# Nanobody variants against a Nocardioides DUF2867 protein

The target is a DUF2867 domain-containing protein from Nocardioides.

Target sequence: MSTTASGDGTRRRTTATSSTRSTRMPFSAQVTYRAVASAATGPHWYLDAVPLRLRGALDRLLGGAAPASPSGRPLLRAGERAGFWRVLQAGRATDGHRLLLEAEVRAPGRVTLETVVSPAAPGRDAGAVLTQTVTLAPAGLLGAAYLVADLPAREALLEVVHRRTVAEVRGSVWRDATD

Starting nanobody, numbered sequentially along its chain: QVQLVESGGGLVQPGGSLRLSCAASGSSFSRYSTGWYRQAPGKQRELVAHIFKSGLLDYADSVKGRFTISRDNAKNTVYLQMNSLKPEDTAVYYCNEFELRYDPSTQDVTIDDLSWGQGTQVTVSS

Backbone model:
Amino acid sequence: MSTTASGDGTRRRTTATSSTRSTRMPFSAQVTYRAVASAATGPHWYLDAVPLRLRGALDRLLGGAAPASPSGRPLLRAGERAGFWRVLQAGRATDGHRLLLEAEVRAPGRVTLETVVSPAAPGRDAGAVLTQTVTLAPAGLLGAAYLVADLPAREALLEVVHRRTVAEVRGSVWRDATD
Amino acid sequence: QVQLVESGGGLVQPGGSLRLSCAASGSSFSRYSTGWYRQAPGKQRELVAHIFKSGLLDYADSVKGRFTISRDNAKNTVYLQMNSLKPEDTAVYYCNEFELRYDPSTQDVTIDDLSWGQGTQVTVSS
């Protein structure tokens, strides 16, 4: 288990099966979650999280399947598809709000991306913490070898995903607060 | 110089209501956002509610459904209606004016506090 903090305020945590990124947000958990889990038409972090240089590997994993469009409702709901994800859980959790996505990929095992928006510790400049965790649940004996070989790619992908999520959420809420 | 004056605090029984007022002097009222914060003895000041320049509202989880923030531009005043008060709501309540700063090069959004009131005490006890 390793944990690092960066100058941009993002905390990073890594285990054998998971990678985690946490970033403080200047808005409440509810306002932040509404932006995270929006199902409105248009661009979303969960649709465009994969850079073009990873497209070839993604196409092989997805078997050429087309991404699902968001529903147009205010929020994602459990059971729907969004992009290349299936929504397993969306809504209130014990200490905030949770969006749990499962990748619809052709790989041995299960890949999930959990986004939790929780109230920040009491303080004047922090309203919420946005935490994203990617987890691999391997299938079979090849799973352990797969996890070791996959670690650098998993860390790089989550870094890109998390930066895009934070940027989109901050920009979205800022526009709503200043318009 | 803008000055903020809070009023409306007092002693109230659990389950009771109070309305706090934050009155601004000066010409800046409609250009900025307003927040209510509270600080209990020995604790850090914490967010209660924001009303942003646009009218967007934001509440701490602990007060949602019980407190309502509102603005009257004609009176240069922001209100905090506090219903169903609990002993844990006991604190000094402060209002402030602030603005949001967005840096497109870093994509950072920060709150920049401009002015604070002196505070008003709210005590909830039987």

All structures and binding outcomes here are computed rather than measured.

## CDR2, CDR3 and the target's C-terminal stretch

Should S54T+L100I+V109A be made, recognition of the target is predicted to deteriorate sharply. In the starting binder, Ser54 hydrogen-bonds to the backbone of target Asp176 and Ala177, while binder Leu100 and Val109 both lie against target Phe27 and Trp174. Reshaping one hydrophobic side chain and shortening the other may loosen that fit, but the variant has no reliable pose to inspect. The starting design remains the running best.

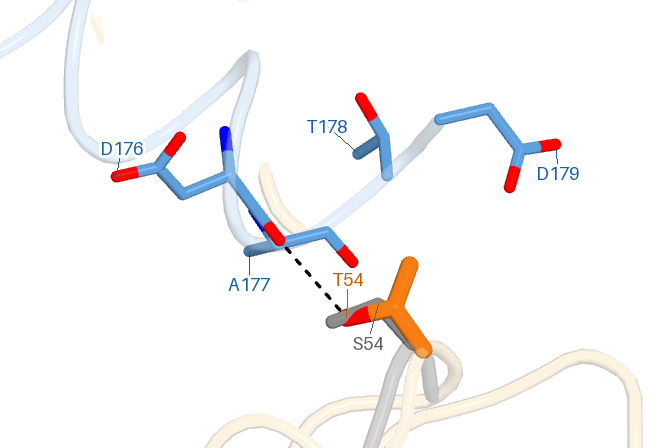
S54T beside target Asp176 to Asp179, with the old side chain gray, the new one orange and target residues blue. In every panel, a dashed line is a polar contact in that particular model; only those that persist from model to model count as bonds in the text.

Note on F52Y+S54W: predicted binding goes far down. Binder Phe52 rests against target Phe27 and Ala177, and binder Ser54 follows the target's tail from Ala177 to Asp179. The changes add a hydroxyl and a large indole close together. With the new placement uncertain, neither can be singled out.

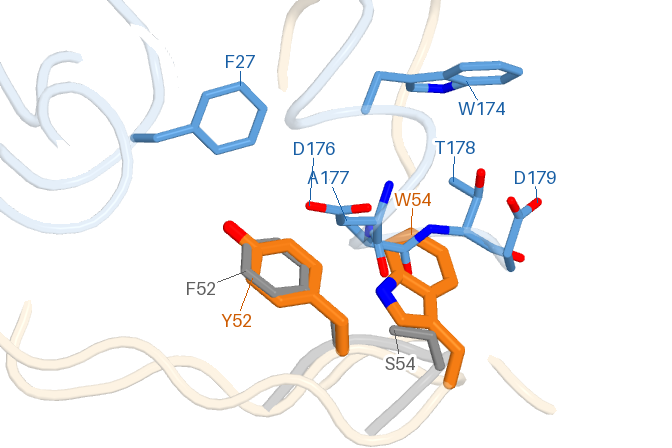
F52Y+S54W laid onto the earlier pose, near target Phe27, Trp174 and Ala177.

The S54N+Q107E+D113P form of the binder is expected to grip the target far less tightly. In the running best, Gln107 touches target Ala167 and Asp113 forms a salt bridge with target Arg124. Proline removes that negative charge and restricts the backbone, a plausible cost, though the new contacts are unresolved.

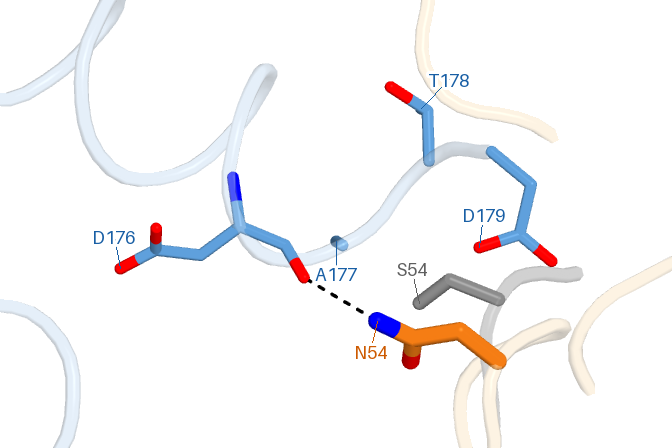
S54N beside target Asp176, Ala177, Thr178 and Asp179.

Should S54R+L56I+Y102G be made, modelled recognition falls steeply. Binder Leu56 ordinarily meets target Asp176 and Ala177, and binder Tyr102 leans on target Trp174. Glycine deletes that ring and makes CDR3 more flexible, which may help explain why no dependable complex emerges.

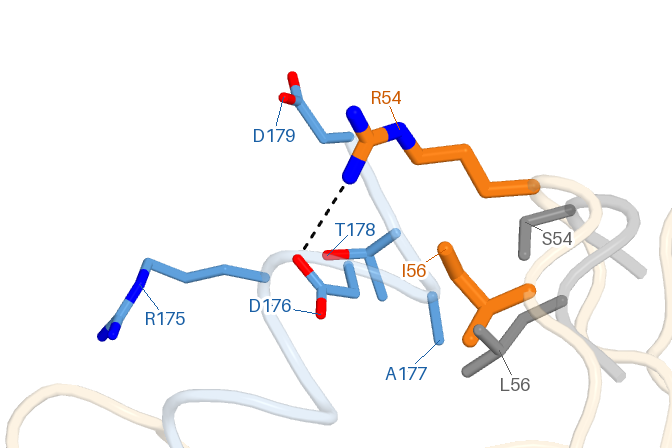
S54R+L56I along target Arg175 to Asp179.

## Around target Phe27 and Trp174

Note on L100N+Y102S+V109F: computed binding drops heavily. All three original binder residues touch target Trp174. Asparagine and serine offer less nonpolar surface, while phenylalanine needs more room than valine. Either effect could spoil the fit, and the variant's pose is too uncertain to distinguish them.

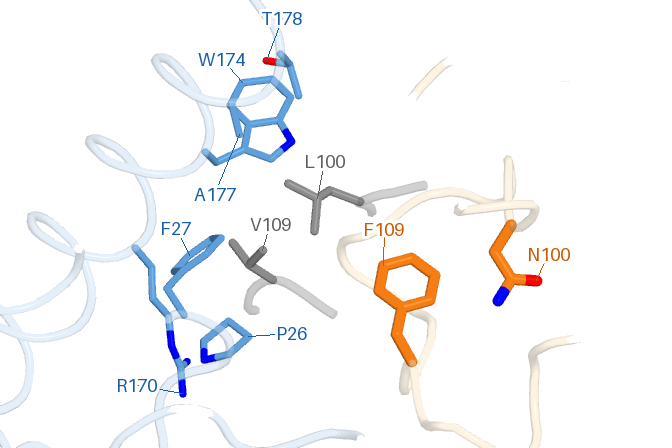
L100N+V109F laid onto the earlier pose, near target Pro26, Phe27, Arg170 and Trp174.

The S54H+L100R form is predicted to hold the target much more loosely. Histidine replaces the binder serine that bonds to the target's tail, and arginine brings a charge where binder Leu100 meets target Phe27 and Trp174. Burying that charge could be costly, although no trustworthy pose shows where it goes.

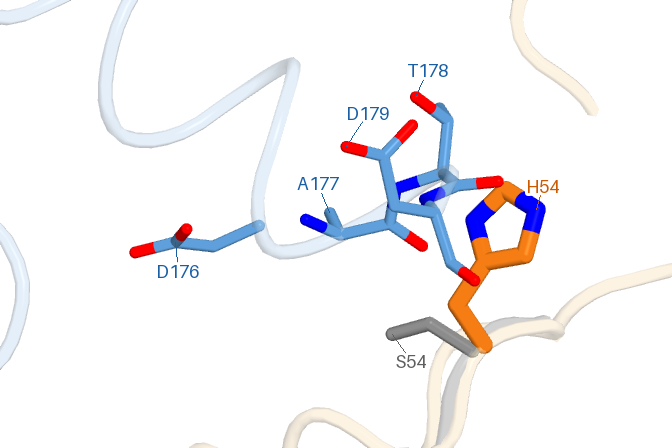
S54H laid onto the earlier pose, beside target Asp176 to Asp179.

## Contacts at target Ala177, Arg124 and Trp174

Should S54V+L56I be made, recognition is expected to deteriorate greatly. Both binder positions originally touch target Ala177. Valine lacks serine's hydrogen-bonding hydroxyl, and both replacements branch close to the backbone, which might distort CDR2. The new contacts cannot be assigned.

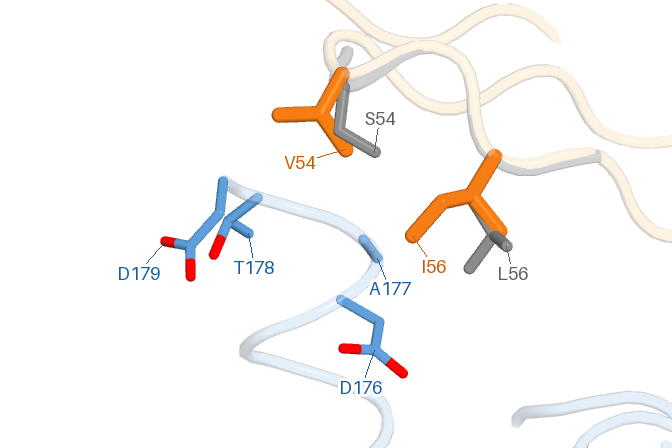
S54V+L56I laid onto the earlier pose, along target Asp176 to Asp179.

Note on S54G+L56F+D113Y: modelled binding goes down sharply. The binder trades a hydroxyl for flexibility at position 54, gains a ring at 56 beside target Asp176 and Ala177, and loses the charge paired with target Arg124. No clear pose remains to show which matters most.

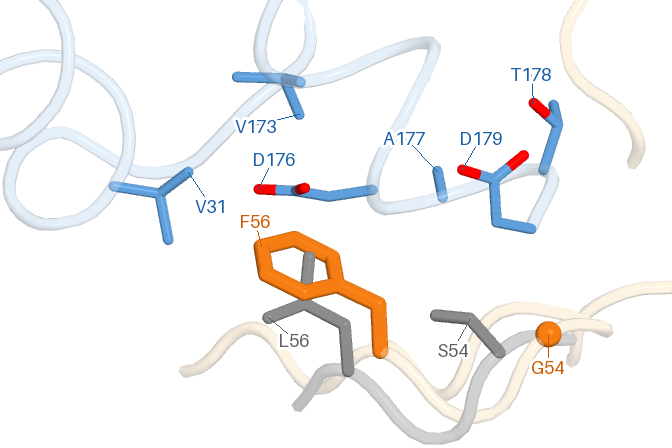
S54G+L56F near target Val31, Val173, Asp176 and Ala177.

The F52L+D113G form has a far weaker predicted grip. It gives up the binder ring lying on target Phe27 and Ala177, along with the carboxylate facing target Arg124. Weakening separate sites at once may be why it cannot be placed reliably.

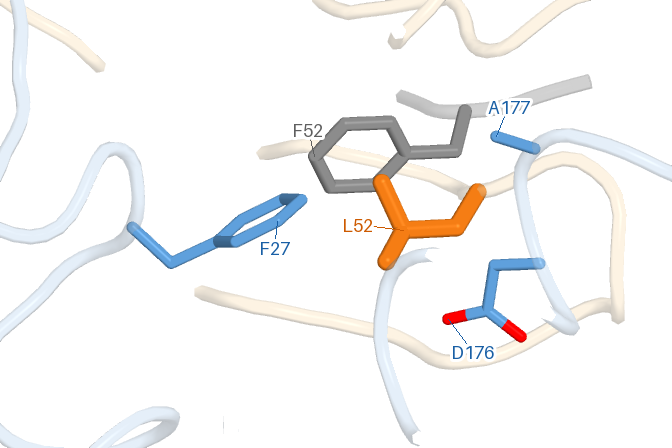
F52L beside target Phe27, Asp176 and Ala177.

Should Y102R+V109P be made, computed recognition suffers badly. Binder Tyr102 contacts target Trp174, and binder Val109 nestles among target Pro26, Phe27, Arg170 and Trp174. Arginine adds positive charge near this patch, while proline removes a backbone NH and may bend CDR3. Without a settled pose, both explanations are tentative.

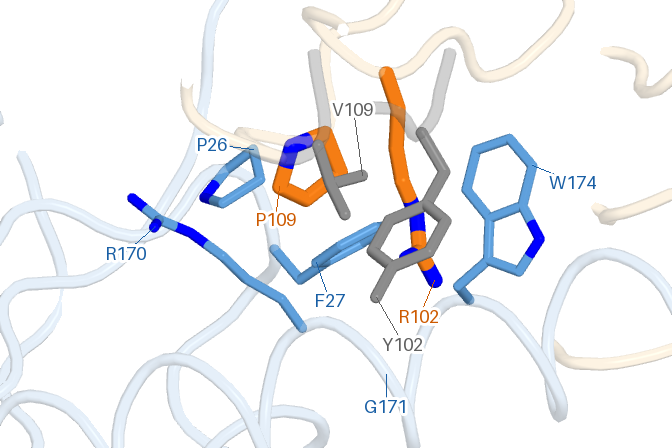
Y102R+V109P near target Pro26, Phe27, Arg170 and Trp174.

Note on F52Y+S54M+D113Y: predicted binding goes down. Binder Tyr52 keeps the contact with target Ala177 but loses Phe27. Binder Met54 retains the backbone-to-backbone bond with target Ala177 and the packing along the tail, without serine's side-chain hydrogen bonds. Binder Tyr113 exchanges the salt bridge for hydrogen bonds to the backbone of target Arg124, Asp125 and Ala126. These gains apparently fail to cover the losses.

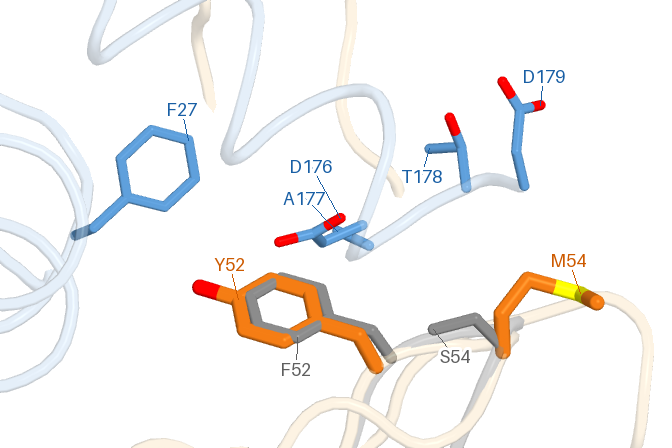
F52Y+S54M beside target Phe27 and Asp176 to Asp179.

The F52Y+S54N form is modelled as gripping much less tightly. The original binder residues share target Ala177, and although both replacements can hydrogen-bond, no convincing arrangement results. Every variant with Tyr52 so far fares worse, suggesting a preference for phenylalanine beside target Phe27, but each also alters binder position 54.

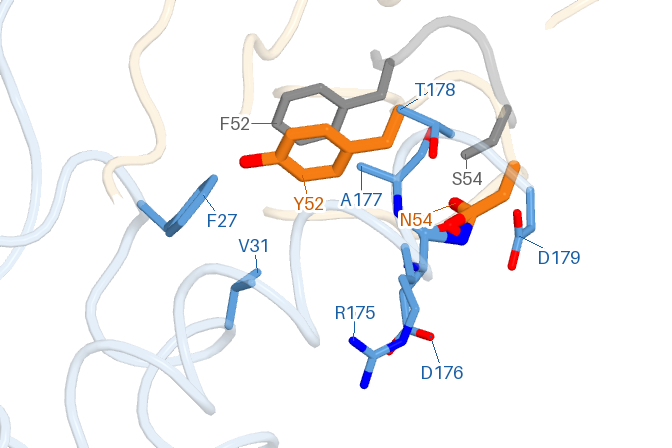
F52Y+S54N near target Phe27, Val31 and Arg175 to Asp179.

Should S54N+Y59F+L100R be made, recognition is predicted to weaken severely. Binder Tyr59 only grazes target Ser28, so replacing binder Ser54 at the target's tail or Leu100 at its aromatic patch seems the likelier cause. The new contacts are unknown, and the starting design is still the running best.

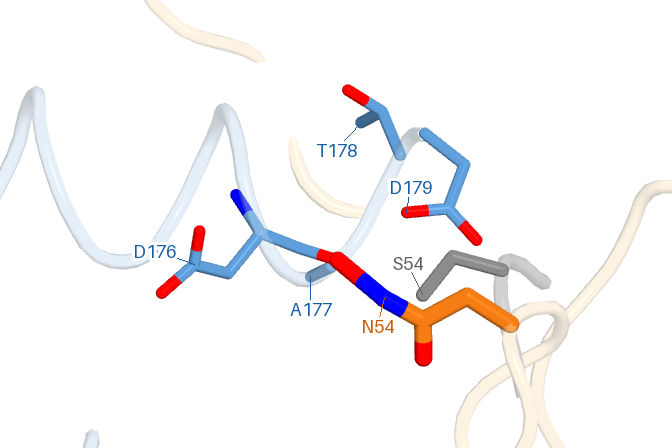
S54N alongside target Asp176 to Asp179.

## The middle of CDR3

Note on R31D+Q107L+V109I: predicted binding goes far up. The pose shifts. Where binder Gln107 touched target Ala167, Leu107 lies against target Arg21, Thr23, Arg163 and Val166. Binder Ile109 keeps valine's partners, adds target Met25 and forms a backbone-to-backbone hydrogen bond with target Arg24. The aliphatic side chains plausibly suit this surface, since even arginine offers a nonpolar stem.

Elsewhere, binder Tyr102 reaches target Arg170, and the backbone of binder Thr106 bonds to target Arg21. Binder Phe52 leaves target Ala177, and binder Ser54 switches its hydrogen bonding from the backbone of target Asp176 and Ala177 to that of Val173. Binder position 31 has no persistent contact before or after, so contacts cannot explain any part it plays. All three changes enter the running best, with no separate credit.

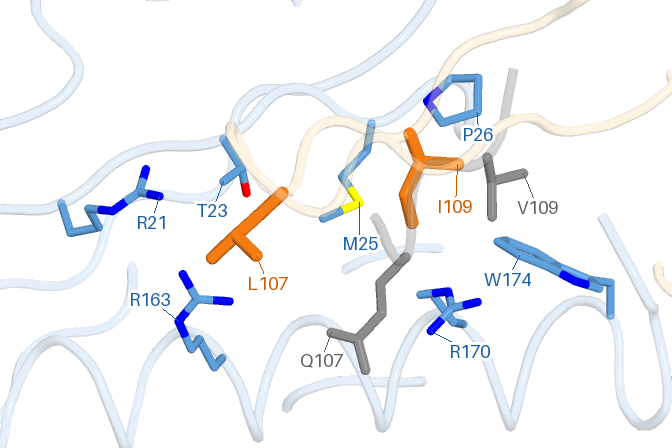
Q107L+V109I among target Arg21, Thr23, Met25, Pro26, Arg163, Arg170 and Trp174.

The T106W+I109Y form is expected to grip far less tightly than this new running best. Binder Thr106 and Ile109 use their backbones to bond to target Arg21 and Arg24, respectively. Large rings may crowd this close approach, though no reliable pose confirms it. Neither change is kept.

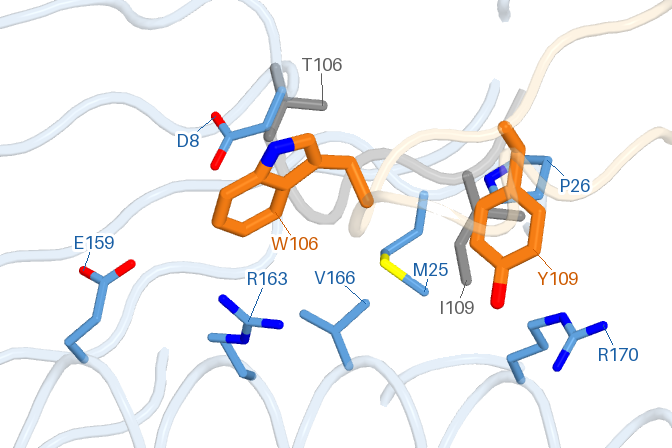
T106W+I109Y near target Met25, Pro26, Arg163, Val166 and Arg170.

## Beside target Val173 and Trp174

Should S54W+R101K be made, recognition is predicted to improve. Binder Ser54 bonds to the backbone of target Val173 and touches Trp174. Its replacement, Trp54, keeps such a bond while spreading across target Phe27, Val173, Trp174, Arg175 and Asp176. Binder Lys101 merely brushes target Trp174, where arginine had no lasting contact, so the indole is the likelier contributor, though it is not tested alone.

Binder Arg45, Leu56 and Leu100 gain contacts with target Arg124, Phe27 and Pro26, respectively, while binder Asp58 loses target Val31 and binder Ile109 loses target Phe27. S54W fared poorly earlier alongside F52Y, and the shifted pose or the retained Phe52 may explain the difference. Both changes carry forward.

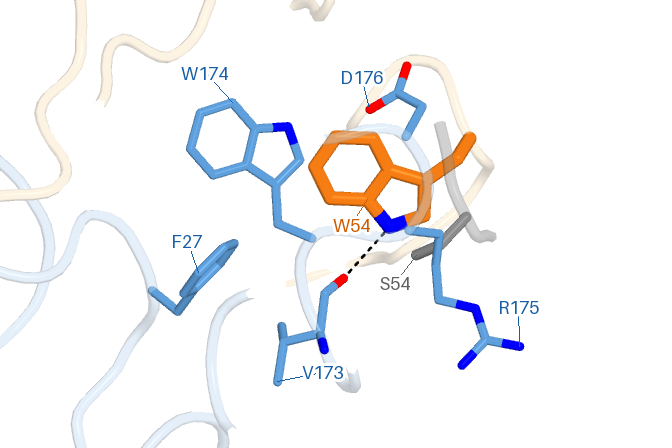
S54W against target Phe27 and Val173 to Asp176.

## The whole interface

The overall best design is R31D+S54W+R101K+Q107L+V109I, with a confidently modelled interface and far better predicted binding than the start.

Final sequence: QVQLVESGGGLVQPGGSLRLSCAASGSSFSDYSTGWYRQAPGKQRELVAHIFKWGLLDYADSVKGRFTISRDNAKNTVYLQMNSLKPEDTAVYYCNEFELKYDPSTLDITIDDLSWGQGTQVTVSS

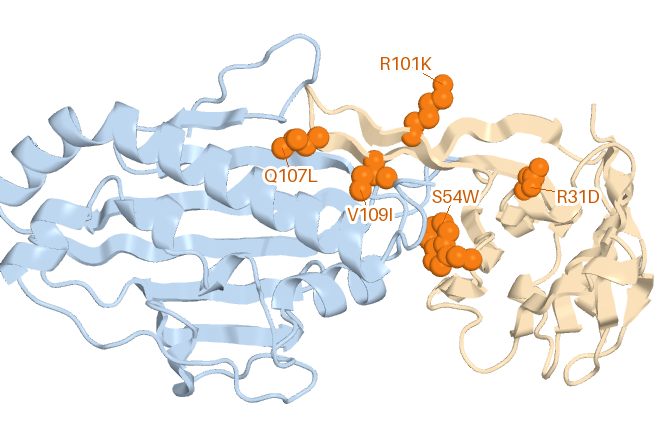
The whole final complex, with the target pale blue, the binder pale orange and side chains that differ from the start as orange spheres.

The predictions favor hydrophobic cover over target Pro26, Phe27 and Trp174, shared among binder Phe52, Trp54, Leu56, Leu100, Tyr102 and Ile109. In the final pose, tryptophan suits binder position 54 by offering both a broad face and a hydrogen-bond donor. Medium-sized aliphatic residues are favored at binder 107, against the target helix bearing His162, Arg163 and Val166, and at binder 109, whose backbone pairs with target Arg24.

Polar partners surround this core. Binder Lys53, Asp108 and Asp113 form salt bridges with target Asp176, Arg11 and Arg124, respectively, and binder Asp58 and Lys64 hydrogen-bond to target Ser28 and Gln30.

The predictions disfavor binders that put asparagine or arginine at 100, replace Phe52, Tyr102 or Asp113, or carry alanine, proline or an aromatic ring at 109. Each of these cautions comes from combined changes, and position 54 shows that a residue from a poorly predicted variant can still belong in a better one.